The target is a putative decarboxylase from Pseudomonadota.

Target sequence: MTASPSAEPLSLPNGENIIAQLKKAGIGIIVSVPDIVTSDGLLWPISKDPDFQLIRVCKEDEGVSICAALSYSNTRALLLMQQTGLMDSLNAIRAIAMDYHQPVCMMVGLQGKATNESVRESASYGVRIIPPILDVMALNYIDIDSNADTNNIAPAIDNAYATGDALCFLVGQSPVIAGGQQ

Starting binder sequence: MSDEYYHEKFMAYARGLKEGLGIKGVDFEPARKLPPEQKRQFVEHLANNDMLDSDEFFKFLKQ

Co-folded model of the target and the binder:
């Protein structure tokens, strides 16, 4: 065995911990399309949780408008999608949220990213282009690659609402299933 | 289109969220004070995505 001295592998994000963070941040509404890469770890547990109302949309930019409108009230929401939906929604995010400093919080599964690579170095073209695109837009994002990273979720959402910022969580590792998984 | 048109369409969308999707506890009073140009841009996005007739859109989403 010629492996490097081990650093402990980062533990995968736990869907239960993500959900707990969303509740801690006061998210009561989840908006999503029917099928996303994080369905097993997030969307399905959320769909069964009475503390959330799940709104299903046909296109992700419809979710941007819903989340932005809800930001004008005391209702916090999260748009749950994958990177293709983010790409399809960029103009809505700019026009509805960023031009007017409206907080729209998004959680973006990075379908096709390998566990042993960073997002920017991904062999998947659709994944590795995401951070440069967000950088050009000055859209705030936070990587969620480990279970420890999930602890950043609630504080970041609170900050986004306090400052009027759009915010993306880039989920680079598929979350383990909440409530019963390894 | 006038500022009043865009305001009315924006508030119809907000009403659709509250009443059409059954989202409880939502208060859109702050939205009444949004700048006219912001409401125009929002409503134009709705039109481009076939969401401008919010009653039909939200009936579709309920299932």

All structures here, and the effects of every sequence change, are computed predictions rather than measurements.

The starting design is the first template. Its L21 rests against target I55 and makes a backbone hydrogen bond to target Q53. Does L21K weaken or strengthen the predicted grip on the target?

It greatly weakens the predicted grip, and the template stays. The variant cannot be placed reliably, so its contacts are unknown. Lysine's charge probably suits the hydrophobic surface of target I55 poorly.

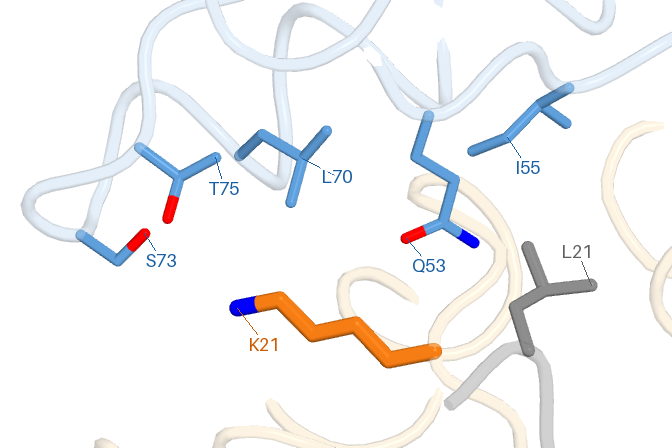
L21K is overlaid on the template's pose near target Q53, I55, L70, S73 and T75, with the old side chain gray, the new one orange and target residues blue. Here and below, any dashes link polar atoms that lie close in one sampled model; the description keeps to bonds found in a majority of the models.

Binder F42, in helix 3, lies against target S65, A69 and I96. Might the F42R variant be expected to bind more poorly?

Yes, far poorer binding is expected, and the change is dropped. No dependable binding arrangement emerges, perhaps because arginine brings a charge into a largely nonpolar site.

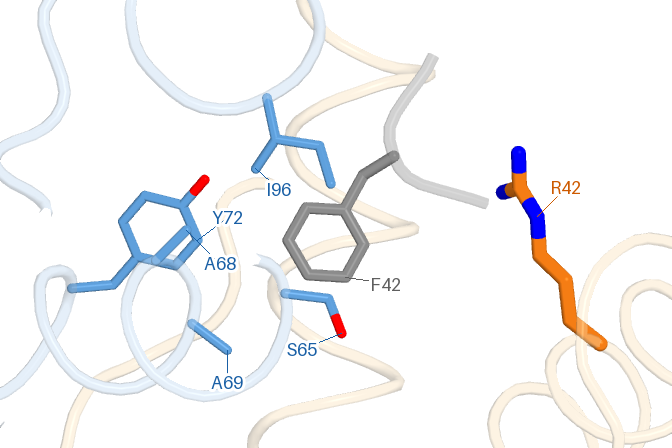
F42R is overlaid on the template's pose beside target S65, A68, A69, Y72 and I96.

In helix 1, binder L17 touches target I66 and L70. Predict the direction in which L17M shifts affinity.

Neither direction; predicted affinity is about the same, so leucine stays. Methionine keeps both contacts and also reaches target A69. Either hydrophobic side chain seems to cover this patch adequately.

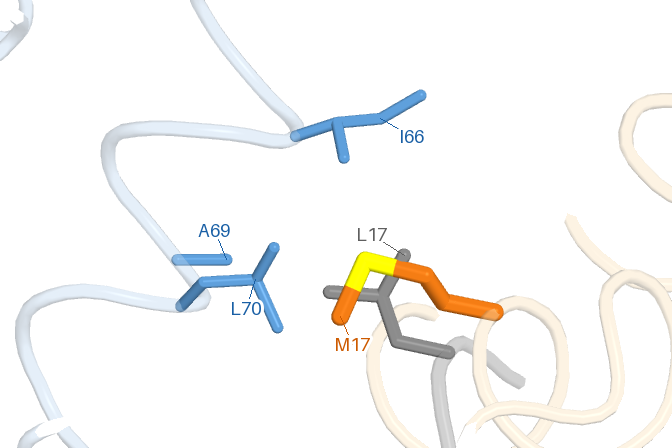
L17M is shown with target I66, A69 and L70.

Binder Y13, also in helix 1, sits against target S65 and A69, and hydrogen bonds to target S65 and the backbone of target I66. Does Y13F loosen or tighten the modelled grip?

It tightens the modelled grip, and the variant becomes the template. F13 gives up the hydrogen bonds but still touches target S65 and A69, while binder M51 gains contact with target S65 and binder F57 with target I66. The hydroxyl's bonds may not have repaid the cost of removing it from water.

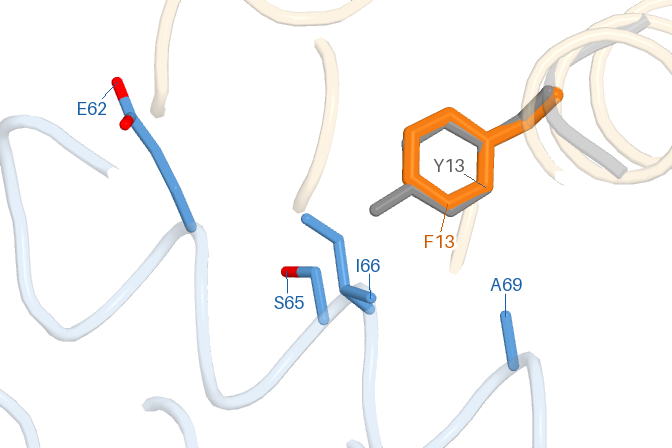
Y13F is shown with target E62, S65, I66 and A69.

Binder L21 still meets target I55, with its backbone bonded to target Q53. Would poorer binding be expected from L21E?

Yes, predicted binding is far poorer, with no trustworthy placement, and leucine is retained. Since both charges fare badly here, the likely problem is the loss of a hydrophobic side chain.

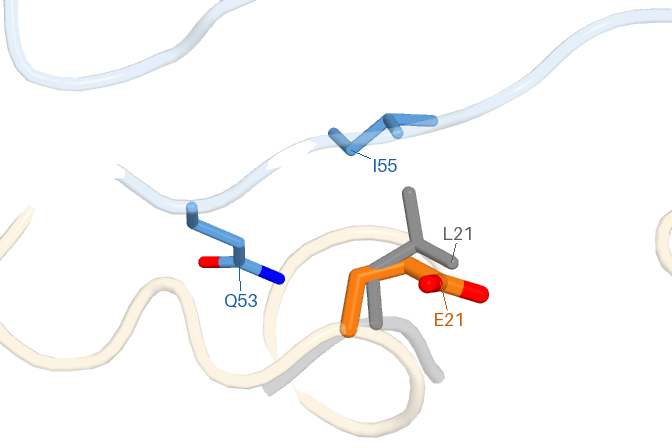
L21E is overlaid on the template's pose near target Q53 and I55.

In helix 3, binder H45 leans on target A92 and I96. Which way does H45F move predicted affinity?

Downward; affinity is predicted to drop, and histidine stays. Phenylalanine keeps both contacts and adds target N91 and A95. Binder Q38 gains a hydrogen bond to target Y72, but binder Q41 loses its bond to target Y100 and binder F42 parts from target Y72. The larger ring may unsettle its neighbors.

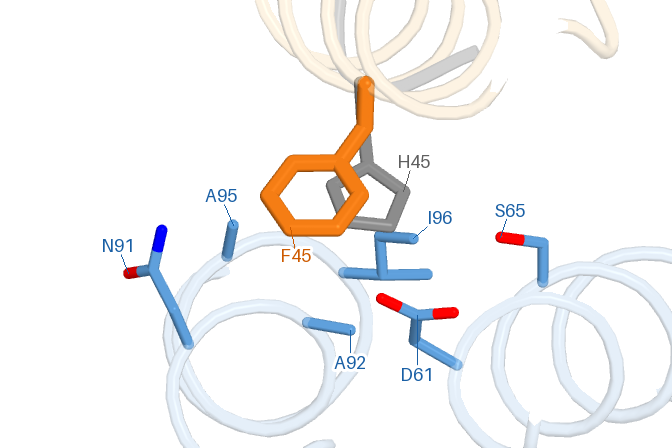
H45F is shown with target D61, S65, N91, A92, A95 and I96.

The ring of binder F13 covers target S65 and A69. Is the computed grip weaker or stronger with F13D?

The computed grip is much weaker, and F13 remains. The variant has no reliable bound structure. Phenylalanine outranks both tyrosine and aspartate here, suggesting that the site prefers a wholly nonpolar side chain.

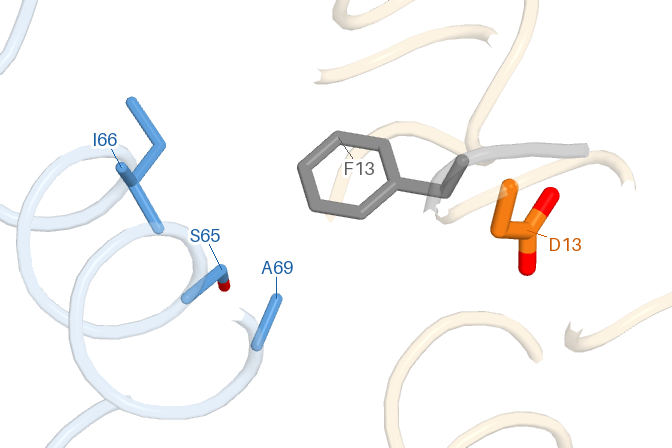
F13D is shown with target S65, I66 and A69.

From a loop, binder M51 touches target E62 and S65. Might M51K be expected to impair binding?

Yes, much poorer binding is expected, so the template is unchanged. Lysine still touches target E62 but loses target S65. Opposite charges can attract, yet here that apparently fails to make up for methionine's nonpolar fit.

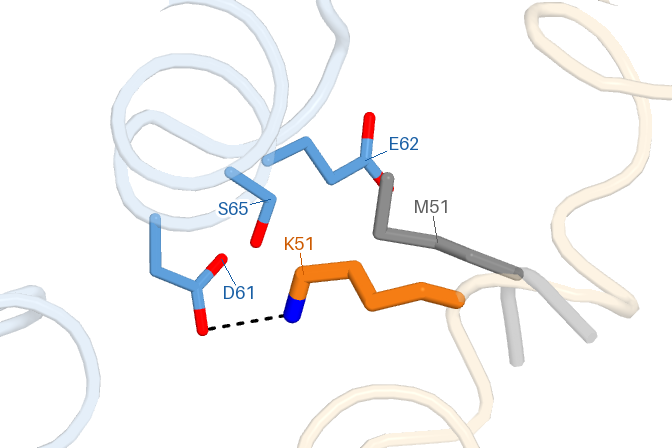
M51K is shown with target D61, E62 and S65.

In the current template, binder F42 nestles among target S65, Y72 and I96. Predict how F42K shifts affinity.

Predicted affinity falls steeply, and phenylalanine is kept. As in the arginine round, the complex is too uncertain to yield contacts. Both results suggest that a flexible, positive side chain cannot stand in for this ring.

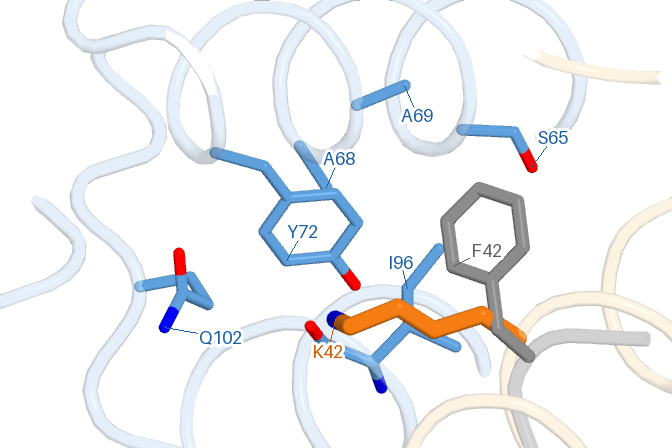
F42K is overlaid on the template's pose beside target S65, A68, A69, Y72, I96 and Q102.

Binder Q41, in helix 3, touches target A95 and Y100, hydrogen bonding to the backbone of the first and to the second as well. Does Q41M weaken or strengthen the predicted hold?

It weakens the predicted hold and is set aside. Methionine retains only the contact with target Y100, without either hydrogen bond. The two side chains are similar in length, so the amide is probably what matters.

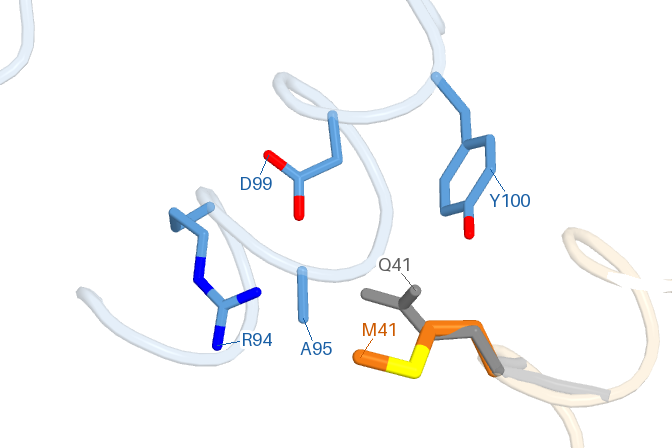
Q41M is shown with target R94, A95, D99 and Y100.

Binder G22, in the loop after helix 1, only grazes target Q53. Should G22T be expected to bind more poorly?

Yes, far poorer binding is predicted, and glycine stays. No convincing placement is found, and so faint an original contact does not explain the loss. The loop may need a backbone shape that glycine adopts easily and threonine resists.

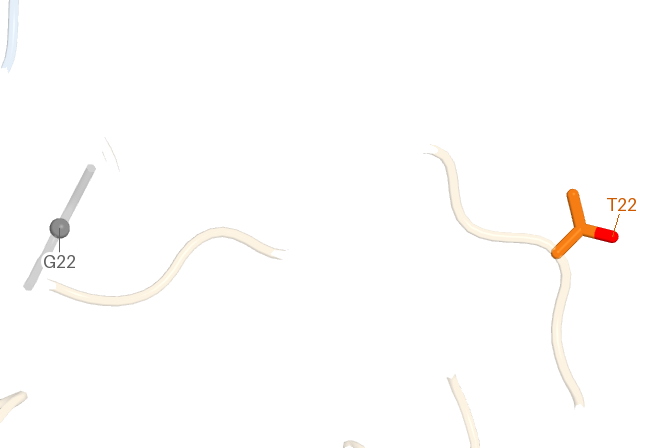
G22T is overlaid on the template's pose, with no target residue close enough to be drawn.

In helix 3, binder E37 now just brushes target Y100. In which direction does E37I shift computed affinity?

Neither; computed affinity is essentially unchanged, and the change is not kept. Isoleucine also just brushes target Y100. The backbones of binder G25 and D27 gain hydrogen bonds to target N74, with no evident benefit.

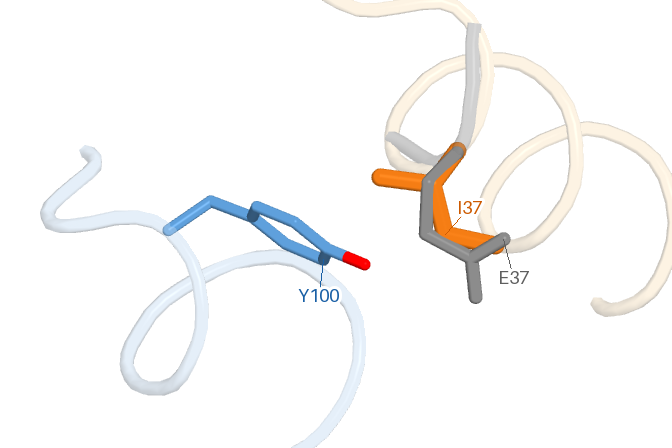
E37I is shown with target Y100.

Binder P30, in helix 2, makes only glancing contact with target Y72. Does P30K loosen or tighten the predicted grip?

It tightens the predicted grip and joins Y13F in the template. Lysine itself hardly meets target Y72, but the preceding loop's contacts shift. Binder G25 gains a backbone hydrogen bond to target T75, and binder D27 touches target S73 and bonds to it through the backbone, while binder F28 leaves that serine. Removing proline's constraint may let the loop settle better.

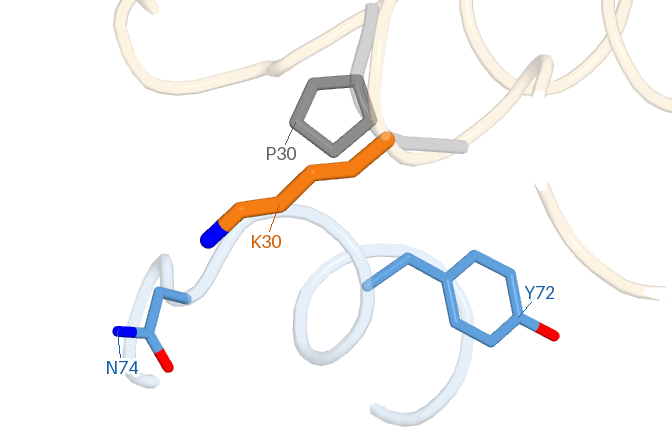
P30K is shown with target Y72 and N74.

Binder A14, in helix 1, has no consistent contact with the target. Might the A14I variant be expected to bind more poorly?

No; it is predicted to bind far better and becomes the template. Isoleucine reaches target A69, plausibly filling space that alanine leaves empty. Binder D27 now pairs backbone to backbone with target S73, and touches and hydrogen bonds to target N74. Binder G25 loses its bond to target T75, and binder F42 its contact with target A69.

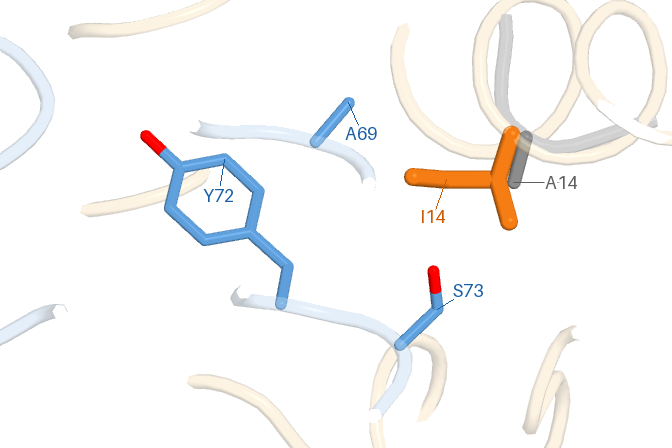
A14I is shown with target A69, Y72 and S73.

Binder I23 reaches from its loop to target I29 and L70. Predict which way I23N moves affinity.

Sharply downward, in the prediction, so isoleucine stays. Asparagine merely skims target Q53 and T75. Despite some new contacts elsewhere, binder F13 loses target S65 and I66, and binder D27 loses its hydrogen bond to target N74. The change probably removes a hydrophobic anchor for the loop.

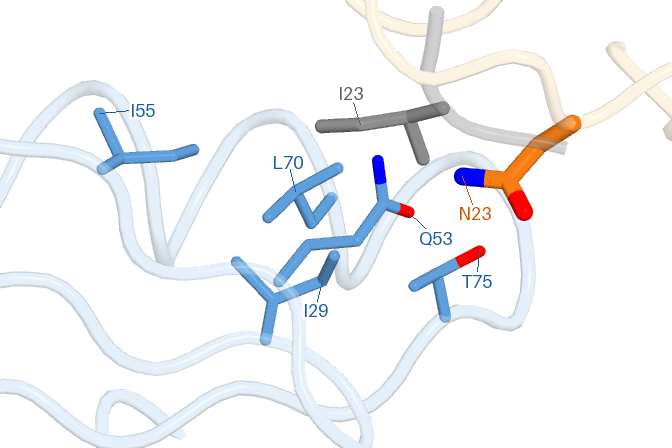
I23N is shown with target I29, Q53, I55, L70 and T75.

In helix 1, binder F10 lies against target Y72. Does F10I weaken or strengthen the modelled grip?

It greatly weakens the modelled grip and is discarded. Isoleucine still touches target Y72, but among other shifts, binder I14 trades target A69 for that tyrosine, binder F13 loses target S65, and binder K30 loses a hydrogen bond to target N74. The aromatic ring may help seat helix 1.

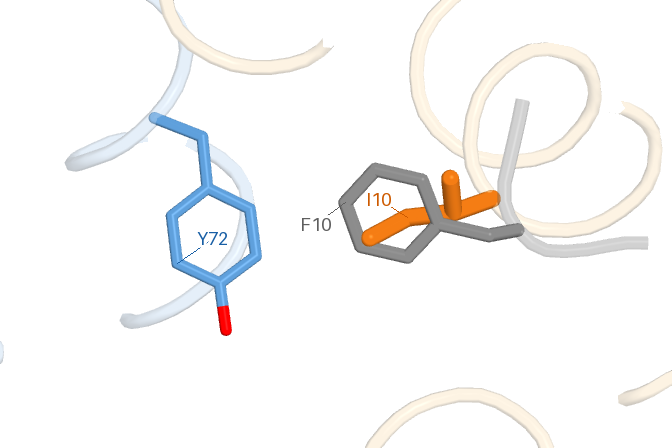
F10I is shown with target Y72.

With P30K and A14I now in the template, binder E37 still only grazes target Y100. Would E37I be expected to bind more poorly in this setting?

No; predicted binding is similar, and glutamate stays. Isoleucine again makes scant contact with target Y100, while binder G25 regains its backbone hydrogen bond to target T75. This position seems too peripheral to matter much.

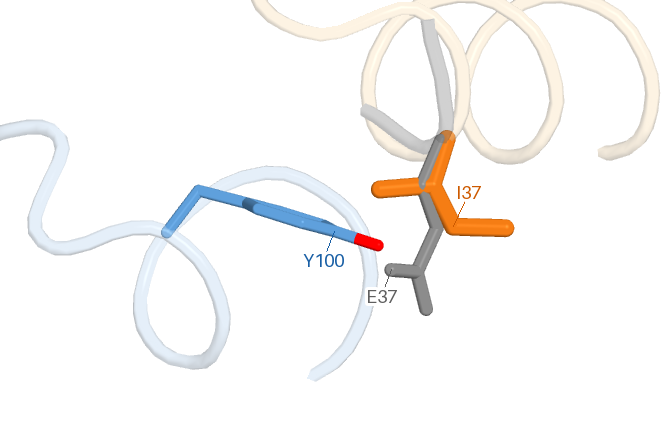
E37I is shown beside target Y100.

The best design across these rounds is Y13F/A14I/P30K, predicted to bind far better than the start, with a confidently modelled interface.

Final binder sequence: MSDEYYHEKFMAFIRGLKEGLGIKGVDFEKARKLPPEQKRQFVEHLANNDMLDSDEFFKFLKQ

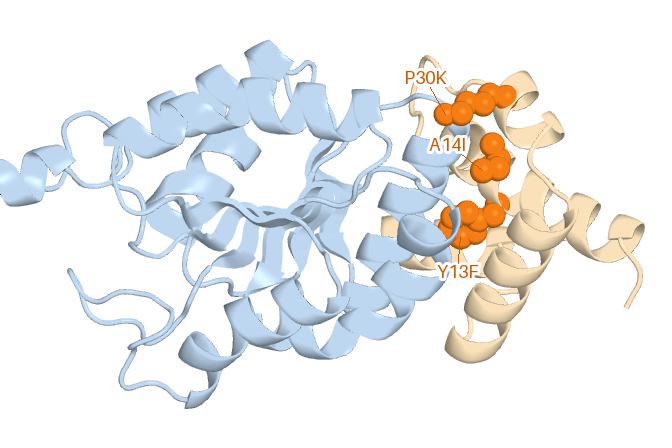
The whole final complex is shown with the target pale blue, the binder pale orange and the side chains that differ from the start as orange spheres.

The predictions favor a hydrophobic binder face over target S65, I66, A69, L70 and Y72. On the binder, that means phenylalanine at 10, 13 and 42, isoleucine rather than alanine at 14, and leucine or methionine at 17. Binder L21 and I23 extend this nonpolar surface to target I55 and I29, and binder M51 covers target E62 and S65.

Around that core, the predictions favor keeping binder Q41 beside target A95 and Y100, and binder H45 beside target A92 and I96. They also favor glycine at binder position 22 and lysine over proline at 30, with the loop at binder D27 lying along target S73 and N74. Binder position 37 accepts glutamate or isoleucine.

The binder changes they disfavor are charges at 13, 21, 42 or 51 of the kinds tried, asparagine at 23, threonine at 22, isoleucine in place of the ring at 10, and nonpolar replacements for Q41 or H45.